# An antibody Fv against a Bacillota DUF2577 protein

## The starting interface

The starting design is an antibody Fv that sits across the strands and adjoining loops of its target, a DUF2577 domain-containing protein from Bacillota. All structures and binding effects described here are inferred by computation, not observed.

Target: MADLVEALKQLSAETGAGLNPVIIATGVVVSVDPLKIQIDQKTTLLELMLRLTNAVKDHTTEVVIPPVVDSNGDYSSGTYTITIKNGLKIGESVFMIRDQGGQKYTVIDRT

Starting design: VH: QVQLVQSGPEVKKPGTSMKISCKASGFDFSKHDMQWVRQARGQRLEWIGWINKNKRFTNYAQKFQERVTITRDMSTSTAYMELSSLRSEDTAVYYCAAMDSKRGLAAYWGQGTLVTVSS VL: DIQMTQSPSSLSASVGDRVTITCRASQSISDYLNWYQQKPGRAPKLLIYAAFNLQSGVPSRFSGSGSGTDFTLTISSLQPEDFATYYCQQQSEIPATFGQGTKLEIK

Co-folded model of the target and the binder:
């Protein structure tokens, strides 16, 4: 009765795990070029297993500076390209999403 | 005020172990990785290893992998480094450092602990 | 491990001199290079991070440059308090190795 319910819960959990579901994982950066992220004492993810969001890599973006009038009365505004220096450093902790199937991890942000 | 205070100097015989403490005050210890570095007389600084802020990860230079253990105690804001099977070439000043949580830089350093290994 | 080689190993200079110290990495470390100053009996002090950024409280006479494998620390006008040993450190991968140091002495 209660023991049967617990057995059914256990079987359901084990079946779900065997499908390699999407999970949240944490890790620490141990190399930045090539990128390597350690997820436990035995396992290190290599660059081929990783995708990076812009939150954790250097990237460019465009910014629009609002119109201003200078001291001569001249109108100026513009779109500028800037570099965001978000590259990971050794020792940083990250959280990641492991894709279904367990072959790829997306590094979302620092923790 | 930010401070890292290390345990005092030690004189050890070859084959024994030593353990240095590094007590933090004036900042949130739980948000900083801790690293250990040593320097023998007249030699370069040598990176030993670190422990991540959440205690989940330790990493050691391969030279020390078999002999070093780095730990931390969040309740006392103290980091520890233990080195076993001491040899005379382990004679050095040992430093702890706290990594800046924003930039990952060794912003805060302990005063150093001299460990002398002699028979 | 990434090996860091500094040049020169030692250097004599006078107050007011311009001084240049170089550091070479055995493989590209992009701009993940720090510079430290160490005086006898003291812990190292961070001067420059990410190759050219001054740490807070460091005088503007200190500057850094370089990327990839070759890096330079420059002191534009040497002051008496600048006589010390200088170390580079890579932060591209663990172990975060240091150079052998450059001892700057008064002439």
């Amino acid at each position: 009765m209660a023991d049967l319910v617990e057995a059914l819960k256990q079987l359901s959990a084990e079946t779900g795990a065997g499908l390699n579901p999407v999970i949240i994982a944490t890790g620490v950066v141990v190399s930045v070029d090539p990128l390597k992220i350690q997820i436990d004492q035995k396992t290190t993810l290599l660059e081929l297993m990783l995708r990076l969001t812009n939150a954790v890599k250097d990237h460019t973006t465009e910014v629009v500076i609002p119109p201003v009038v200078d001291s001569n009365g001249d109108y100026s505004s513009g779109t500028y390209t800037i570099t965001i220096k978000n590259g990971l450093k050794i020792g940083e902790s990250v959280f990641m999403i492991r894709d279904q199937g367990g072959q790829k991890y997306t590094v979302i942000d620092r923790t | 005020q930010v401070q890292l205070v290390q345990s005092g100097p030690e004189v050890k015989k070859p084959g024994t172990s030593m353990k240095i403490s590094c007590k933090a005050s004036g900042f949130d210890f739980s948000k900083h990785d801790m690293q250990w570095v040593r320097q023998a007389r007249g030699q370069r600084l040598e990176w030993i290893g670190w422990i991540n802020k959440n205690k989940r990860f330790t990493n050691y230079a391969q030279k020390f992998q078999e002999r070093v253990t780095i730990t931390r105690d969040m309740s006392t804001s103290t980091a520890y480094m233990e080195l076993s099977s001491l040899r005379s070439e382990d004679t050095a000043v040992y430093y702890c450092a706290a990594m800046d949580s924003k930039r990952g830089l060794a912003a805060y350093w302990g005063q150093g602990t001299l460990v002398t290994v002699s028979s | 491990d990434i090996q860091m080689t500094q040049s020169p190993s030692s250097l004599s200079a006078s107050v007011g001199d311009r001084v240049t110290i170089t550091c070479r990495a055995s493989q590209s470390i992009s701009d993940y290079l720090n510079w430290y100053q160490q005086k006898p009996g003291r812990a190292p002090k961070l001067l420059i991070y990410a190759a050219f950024n001054l740490q807070s409280g460091v005088p503007s006479r200190f500057s850094g440059s370089g990327s990839g494998t070759d890096f330079t620390l420059t002191i534009s006008s040497l002051q008496p308090e600048d006589f010390a040993t200088y170390y580079c450190q890579q932060q591209s991968e663990i172990p975060a190795t240091f150079g052998q140091g450059t001892k700057l002495e008064i002439k």

The prefixes H: and L: mark the binder's heavy and light chains; unprefixed residues are the target's. Numbering is sequential along each chain. Each variant is compared with the template, the best design up to that point.

In CDR-H2, H:Trp50 rests against Ile90 and Gly91, and H:Phe57 covers Val28, Gln38, Ile39 and Asp40. H:Asn52, H:Thr58 and H:Asn59 hydrogen-bond to Ser93, Gln41 and Gln38, respectively. In CDR-L3, L:Ser92 and L:Ile94 pair backbone to backbone with Val32 and Val30, while L:Gln91 meets Ile90. From CDR-L1, L:Tyr32 lies against Val32 and L:Asp31 forms a salt bridge with Lys85.

## CDR-H1, CDR-H2 and the target's strands

With H:D33N + H:F57L, computed binding goes up sharply. H:Asp33 only grazes Gly91, whereas asparagine hydrogen-bonds to its backbone, plausibly because an amide can donate a hydrogen bond and a carboxylate cannot. H:Leu57 covers the same patch as the phenylalanine, and H:Lys53 gains a bond to the Thr111 backbone. The mutations share the credit, and this variant becomes the template.

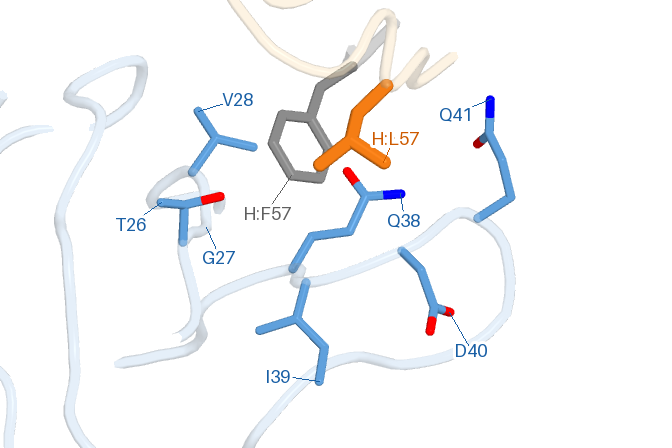
H:F57L beside Val28, Gln38, Ile39 and Asp40, with the old side chain gray, the new one orange and target residues blue. In every panel, a dashed line is a polar contact in that particular model; the discussion ignores those that don't recur across predictions.

H:N33S + H:N52F sends computed binding far down. The shorter serine loses the Gly91 bond. H:Phe52 lies against Val28, which H:Asn52 only brushes in this template, and L:Tyr32 gains contact with Lys89. The lost bond, the bulky ring or both may be responsible.

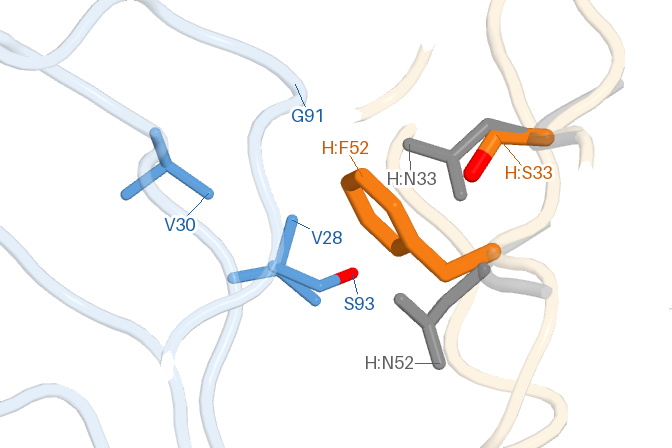
H:N52F and H:N33S with Val28, Val30, Gly91 and Ser93.

Computed binding holds about steady with H:R56M + L:S92T. Methionine gives up the arginine's faint contact with Gln41. Threonine keeps the backbone bond to Val32 and adds packing there, while H:Lys55 bonds to the Thr26 and Ile39 backbones. These additions bring no net benefit, so the template stays.

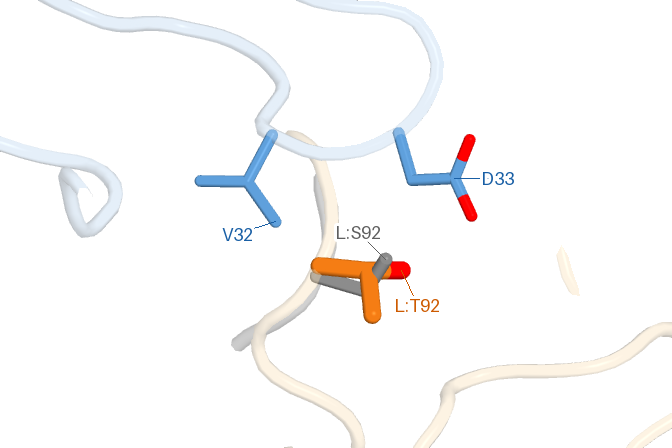
L:S92T next to Val32 and Asp33.

For H:N33P + H:N52Q + L:E93D, computed binding goes down steeply, and the complex cannot be modelled reliably. Proline has no amide to offer Gly91, glutamine lengthens the side chain near Val28, and aspartate shortens the one resting on Ser31. Any of these could contribute.

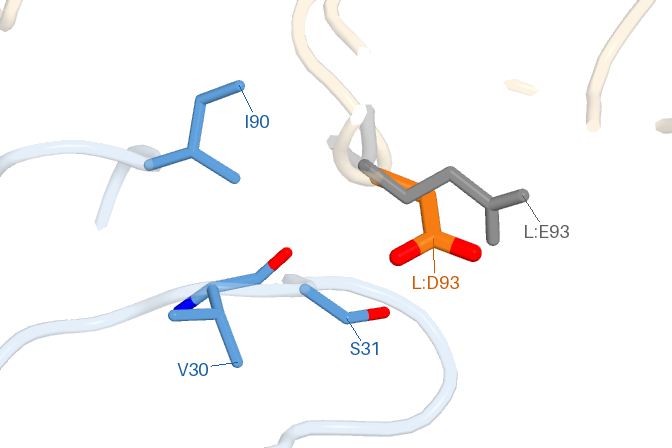
L:E93D with Val30, Ser31 and Ile90.

H:N52G + H:K55I brings computed binding down. Glycine removes the light contacts with Val28 and Ser93, and neither lysine nor isoleucine at H:55 consistently reaches the target. So small a contact change explains little, although glycine may loosen CDR-H2.

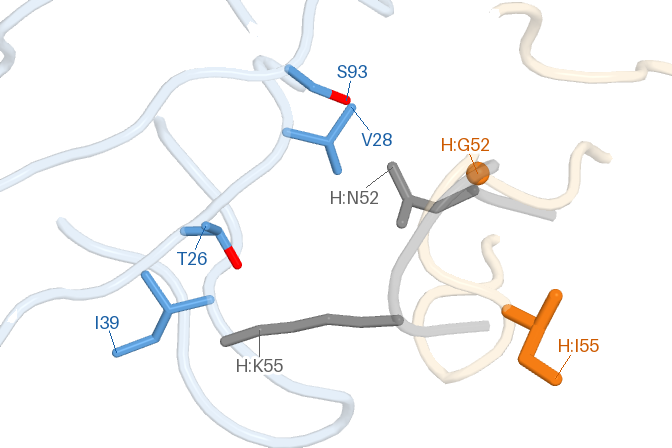
H:N52G and H:K55I near Thr26, Val28, Ile39 and Ser93.

## The Val28 patch and the Ile90 loop

Computed binding goes down with H:L57G + L:Y32D. Glycine leaves the patch around Val28 uncovered and merely skims Gln41. The aspartate trades the tyrosine's packing against Val32 for a salt bridge with Lys89, and H:Arg56 gains a bond to Thr26. The new polar contacts apparently do not repay the lost packing.

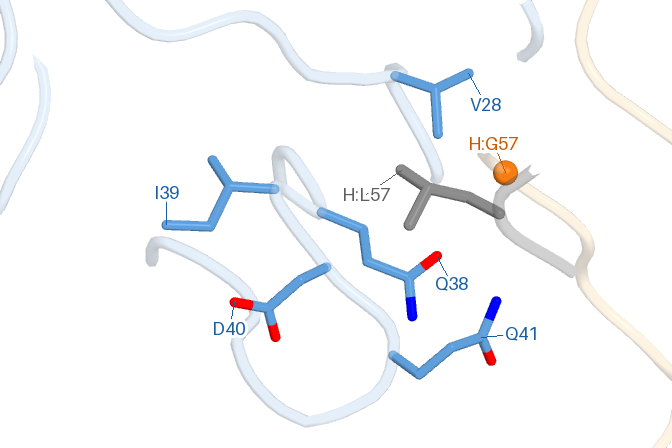
H:L57G with Val28, Gln38, Ile39, Asp40 and Gln41.

Under H:L57T + L:Q91Y, computed binding goes down as well. Threonine still meets Gln38 and Asp40 but misses the hydrophobic Val28 and Ile39. Tyrosine touches Ile90, as the glutamine does. The contacts suggest that H:57 needs a longer nonpolar side chain, though the tyrosine may also carry a cost.

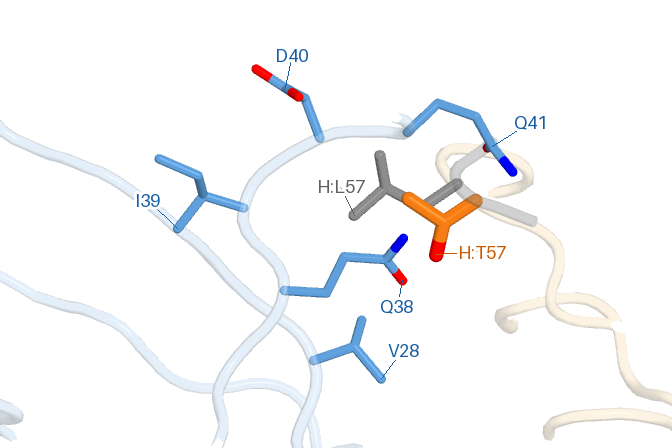
H:L57T with Val28, Gln38, Ile39, Asp40 and Gln41.

H:N33S + H:W50H + H:N54T takes computed binding down a long way, leaving the binder's placement uncertain. The variant replaces the amide bonded to Gly91 and puts a smaller, more polar ring where tryptophan covers Ile90 and Gly91. Both changes seem likelier causes than replacing H:Asn54, which scarcely reaches Ser93 and Thr111.

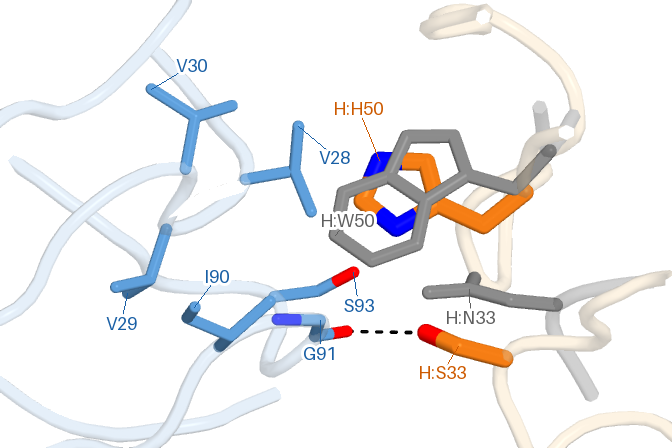
H:W50H and H:N33S with Val28, Val30, Ile90, Gly91 and Ser93.

With H:L57R + L:Y32V + L:S92L, computed binding goes down heavily, and no dependable pose emerges. Arginine would bring a charge to the partly hydrophobic Val28 patch, and the light-chain mutations alter both residues that contact Val32. Their separate effects cannot be resolved here.

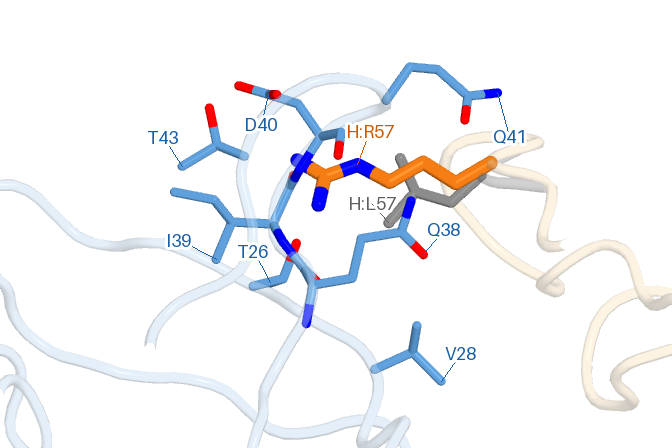
H:L57R laid onto the template's pose, near Val28, Gln38, Ile39 and Asp40.

## CDR-H3 and the neighbouring heavy-chain loops

H:H32Y + H:M99F + H:S101A moves computed binding up. Alanine nestles against Gly91 and Glu92, where serine makes no lasting contact; a methyl group may suit this spot because it has no hydroxyl to strip of water. H:Phe99 only grazes Ile90, and neither residue at H:32 engages the target. H:Arg56 also gains a bond to Thr26. No mutation is isolated, and all three enter the template.

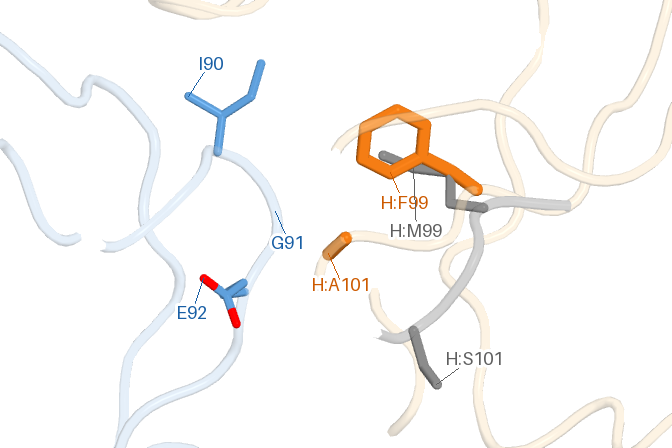
H:S101A and H:M99F near Ile90, Gly91 and Glu92, with the old binder laid onto the new pose.

H:N52D + H:G104L leaves computed binding essentially unchanged. Aspartate, similar in shape to asparagine, keeps the contact that H:52 now makes with Val28. Leucine reaches Lys89 and Ile90, where glycine hardly meets Lys89. H:Phe99 also settles against Ile90, and the H:Thr58 backbone bonds to Gln38 and Gln41. The contacts do not explain the lack of gain, and the variant is not kept.

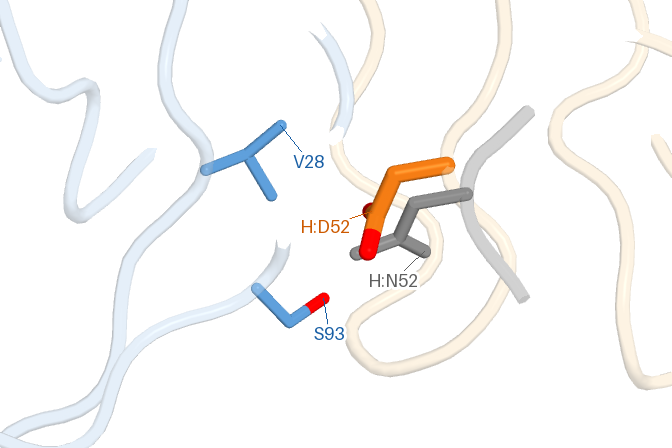
H:N52D beside Val28 and Ser93.

Computed binding goes down sharply for H:N33Y + H:N52K + H:F99A, which yields no trustworthy model of the complex. Tyrosine replaces the amide bonded to Gly91, lysine puts a long, charged side chain by Val28, and alanine removes the ring near Ile90. Crowding and a lost hydrogen bond are both plausible causes.

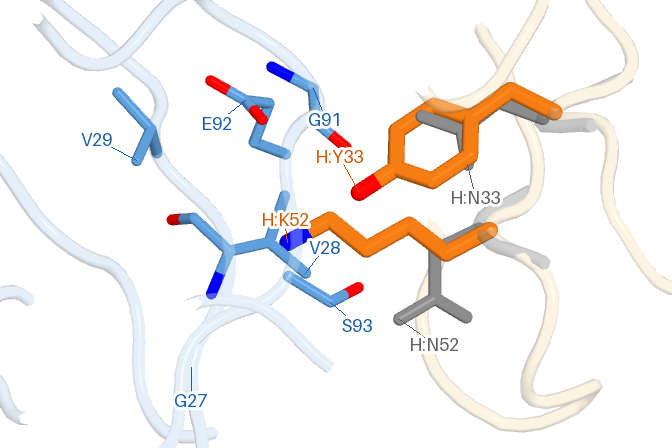
H:N33Y and H:N52K laid onto the template's pose, near Val28, Gly91, Glu92 and Ser93.

H:N52W + H:F99M also drives computed binding far down. Tryptophan spreads from Val28 to Gly27, Gln38 and Ile39, but H:Leu57 loses Val28, H:Arg56 its bond to Thr26 and H:Thr58 its bond to Gln41. H:Lys55 picks up bonds to Thr26 and Ile39. The large ring seems to displace its neighbours, although the return to methionine, only lightly touching Ile90 and Gly91, may contribute.

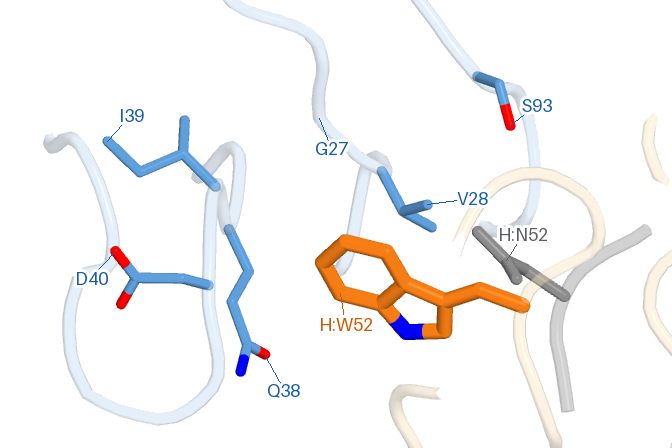
H:N52W with Gly27, Val28, Gln38, Ile39 and Asp40.

## CDR-L3 and the surface around Val30

With L:S92L + L:I94L, computed binding goes up. Both backbone bonds persist, L:Leu94 retains the packing against Val30, and L:Leu92 adds nonpolar contact with Val32. The H:Thr58 backbone also bonds to Gln38 and Gln41. Covering Val32 may help, but threonine did so earlier without a net gain, and L:S92L was also part of a strongly unfavorable variant, so the credit belongs to the pair. Both mutations join the template.

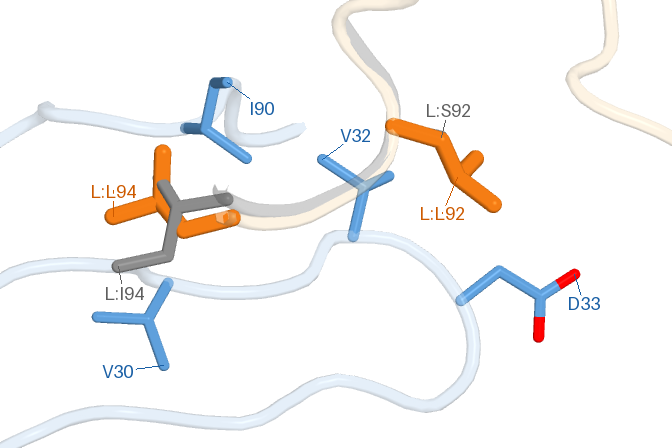
L:S92L and L:I94L with Val30, Val32, Asp33 and Ile90.

H:W50A + H:N59R pulls computed binding down steeply, and the pose becomes unreliable. Alanine removes the broad ring over Ile90 and Gly91, probably leaving a gap, while the much longer arginine replaces the amide bonded to Gln38.

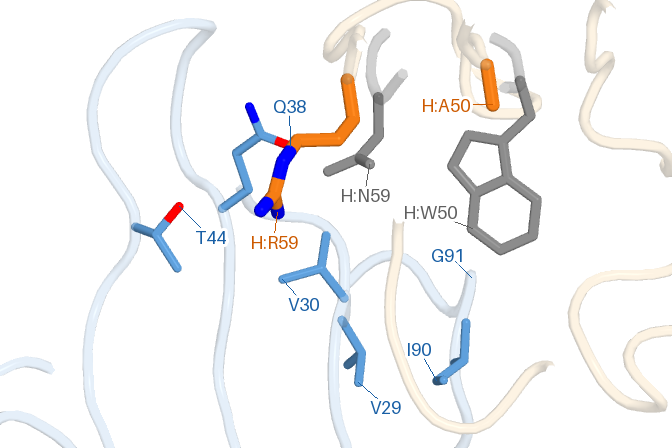
H:N59R and H:W50A with Val30, Gln38, Ile90 and Gly91.

Computed binding stays roughly level with H:L105A + L:Q91T. Neither residue at H:105 holds a target contact, and threonine meets Ile90 as glutamine does. The H:Lys102 backbone loses its bond to Lys89, with little apparent net cost. The template is retained.

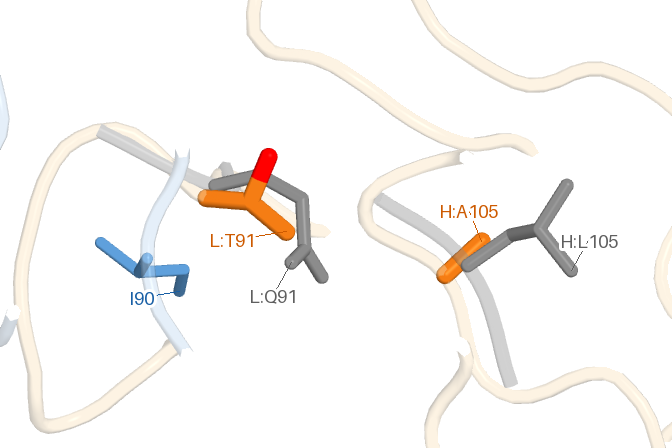
L:Q91T and H:L105A near Ile90.

Under L:Y32W + L:L92I + L:L94D, computed binding goes down greatly, with no credible placement of the binder. Aspartate would set a charge against the hydrophobic Val30, a likely penalty. The larger tryptophan and the β-branched isoleucine could also disturb the fit around Val32.

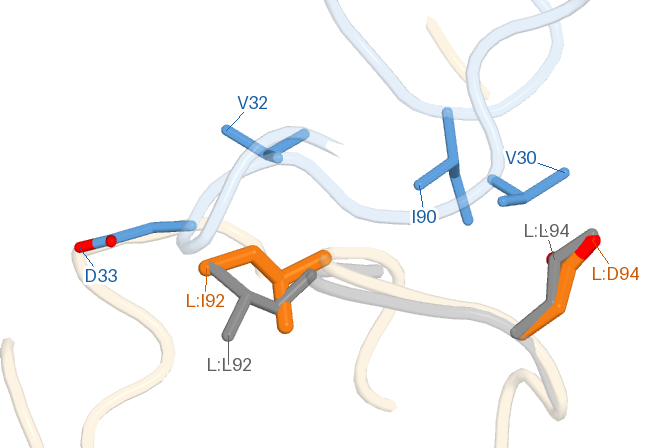
L:L92I and L:L94D laid onto the template's pose, near Val30, Val32 and Ile90.

## The whole interface

The best design carries H:H32Y + H:D33N + H:F57L + H:M99F + H:S101A + L:S92L + L:I94L. Its computed binding is far above that of the starting design, and its interface is predicted with confidence.

Final design: VH: QVQLVQSGPEVKKPGTSMKISCKASGFDFSKYNMQWVRQARGQRLEWIGWINKNKRLTNYAQKFQERVTITRDMSTSTAYMELSSLRSEDTAVYYCAAFDAKRGLAAYWGQGTLVTVSS VL: DIQMTQSPSSLSASVGDRVTITCRASQSISDYLNWYQQKPGRAPKLLIYAAFNLQSGVPSRFSGSGSGTDFTLTISSLQPEDFATYYCQQQLELPATFGQGTKLEIK

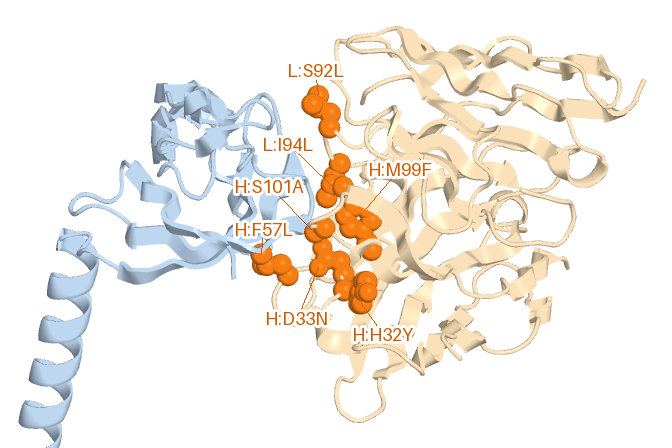
The final complex, with the target pale blue, the binder pale orange and side chains that differ from the start as orange spheres.

Because every variant combines mutations, preferences at single positions remain inferences. Around Ile90, Gly91 and Glu92, the predictions favor an amide at H:33 for the Gly91 backbone, a broad aromatic ring at H:50 and a small nonpolar residue at H:101, accompanied by phenylalanine at H:99. Around Val28, they favor leucine at H:57 and a compact asparagine or aspartate at H:52. Polar residues line this patch, with H:Arg56, H:Thr58 and H:Asn59 bonding to Thr26, Gln41 and Gln38.

On the light chain, the predictions favor preserving the CDR-L3 backbone bonds to Val30 and Val32, with leucines at L:92 and L:94 and tyrosine at L:32 covering those valines. L:91 appears to accept threonine as well as glutamine.

They disfavor combinations that replace H:Asn33, shrink H:Trp50, enlarge H:52 or reduce it to glycine, shorten H:Leu57, or put a charge at H:57 or L:94. Extra contacts alone do not reliably raise computed binding, especially when they come at the expense of existing hydrophobic packing.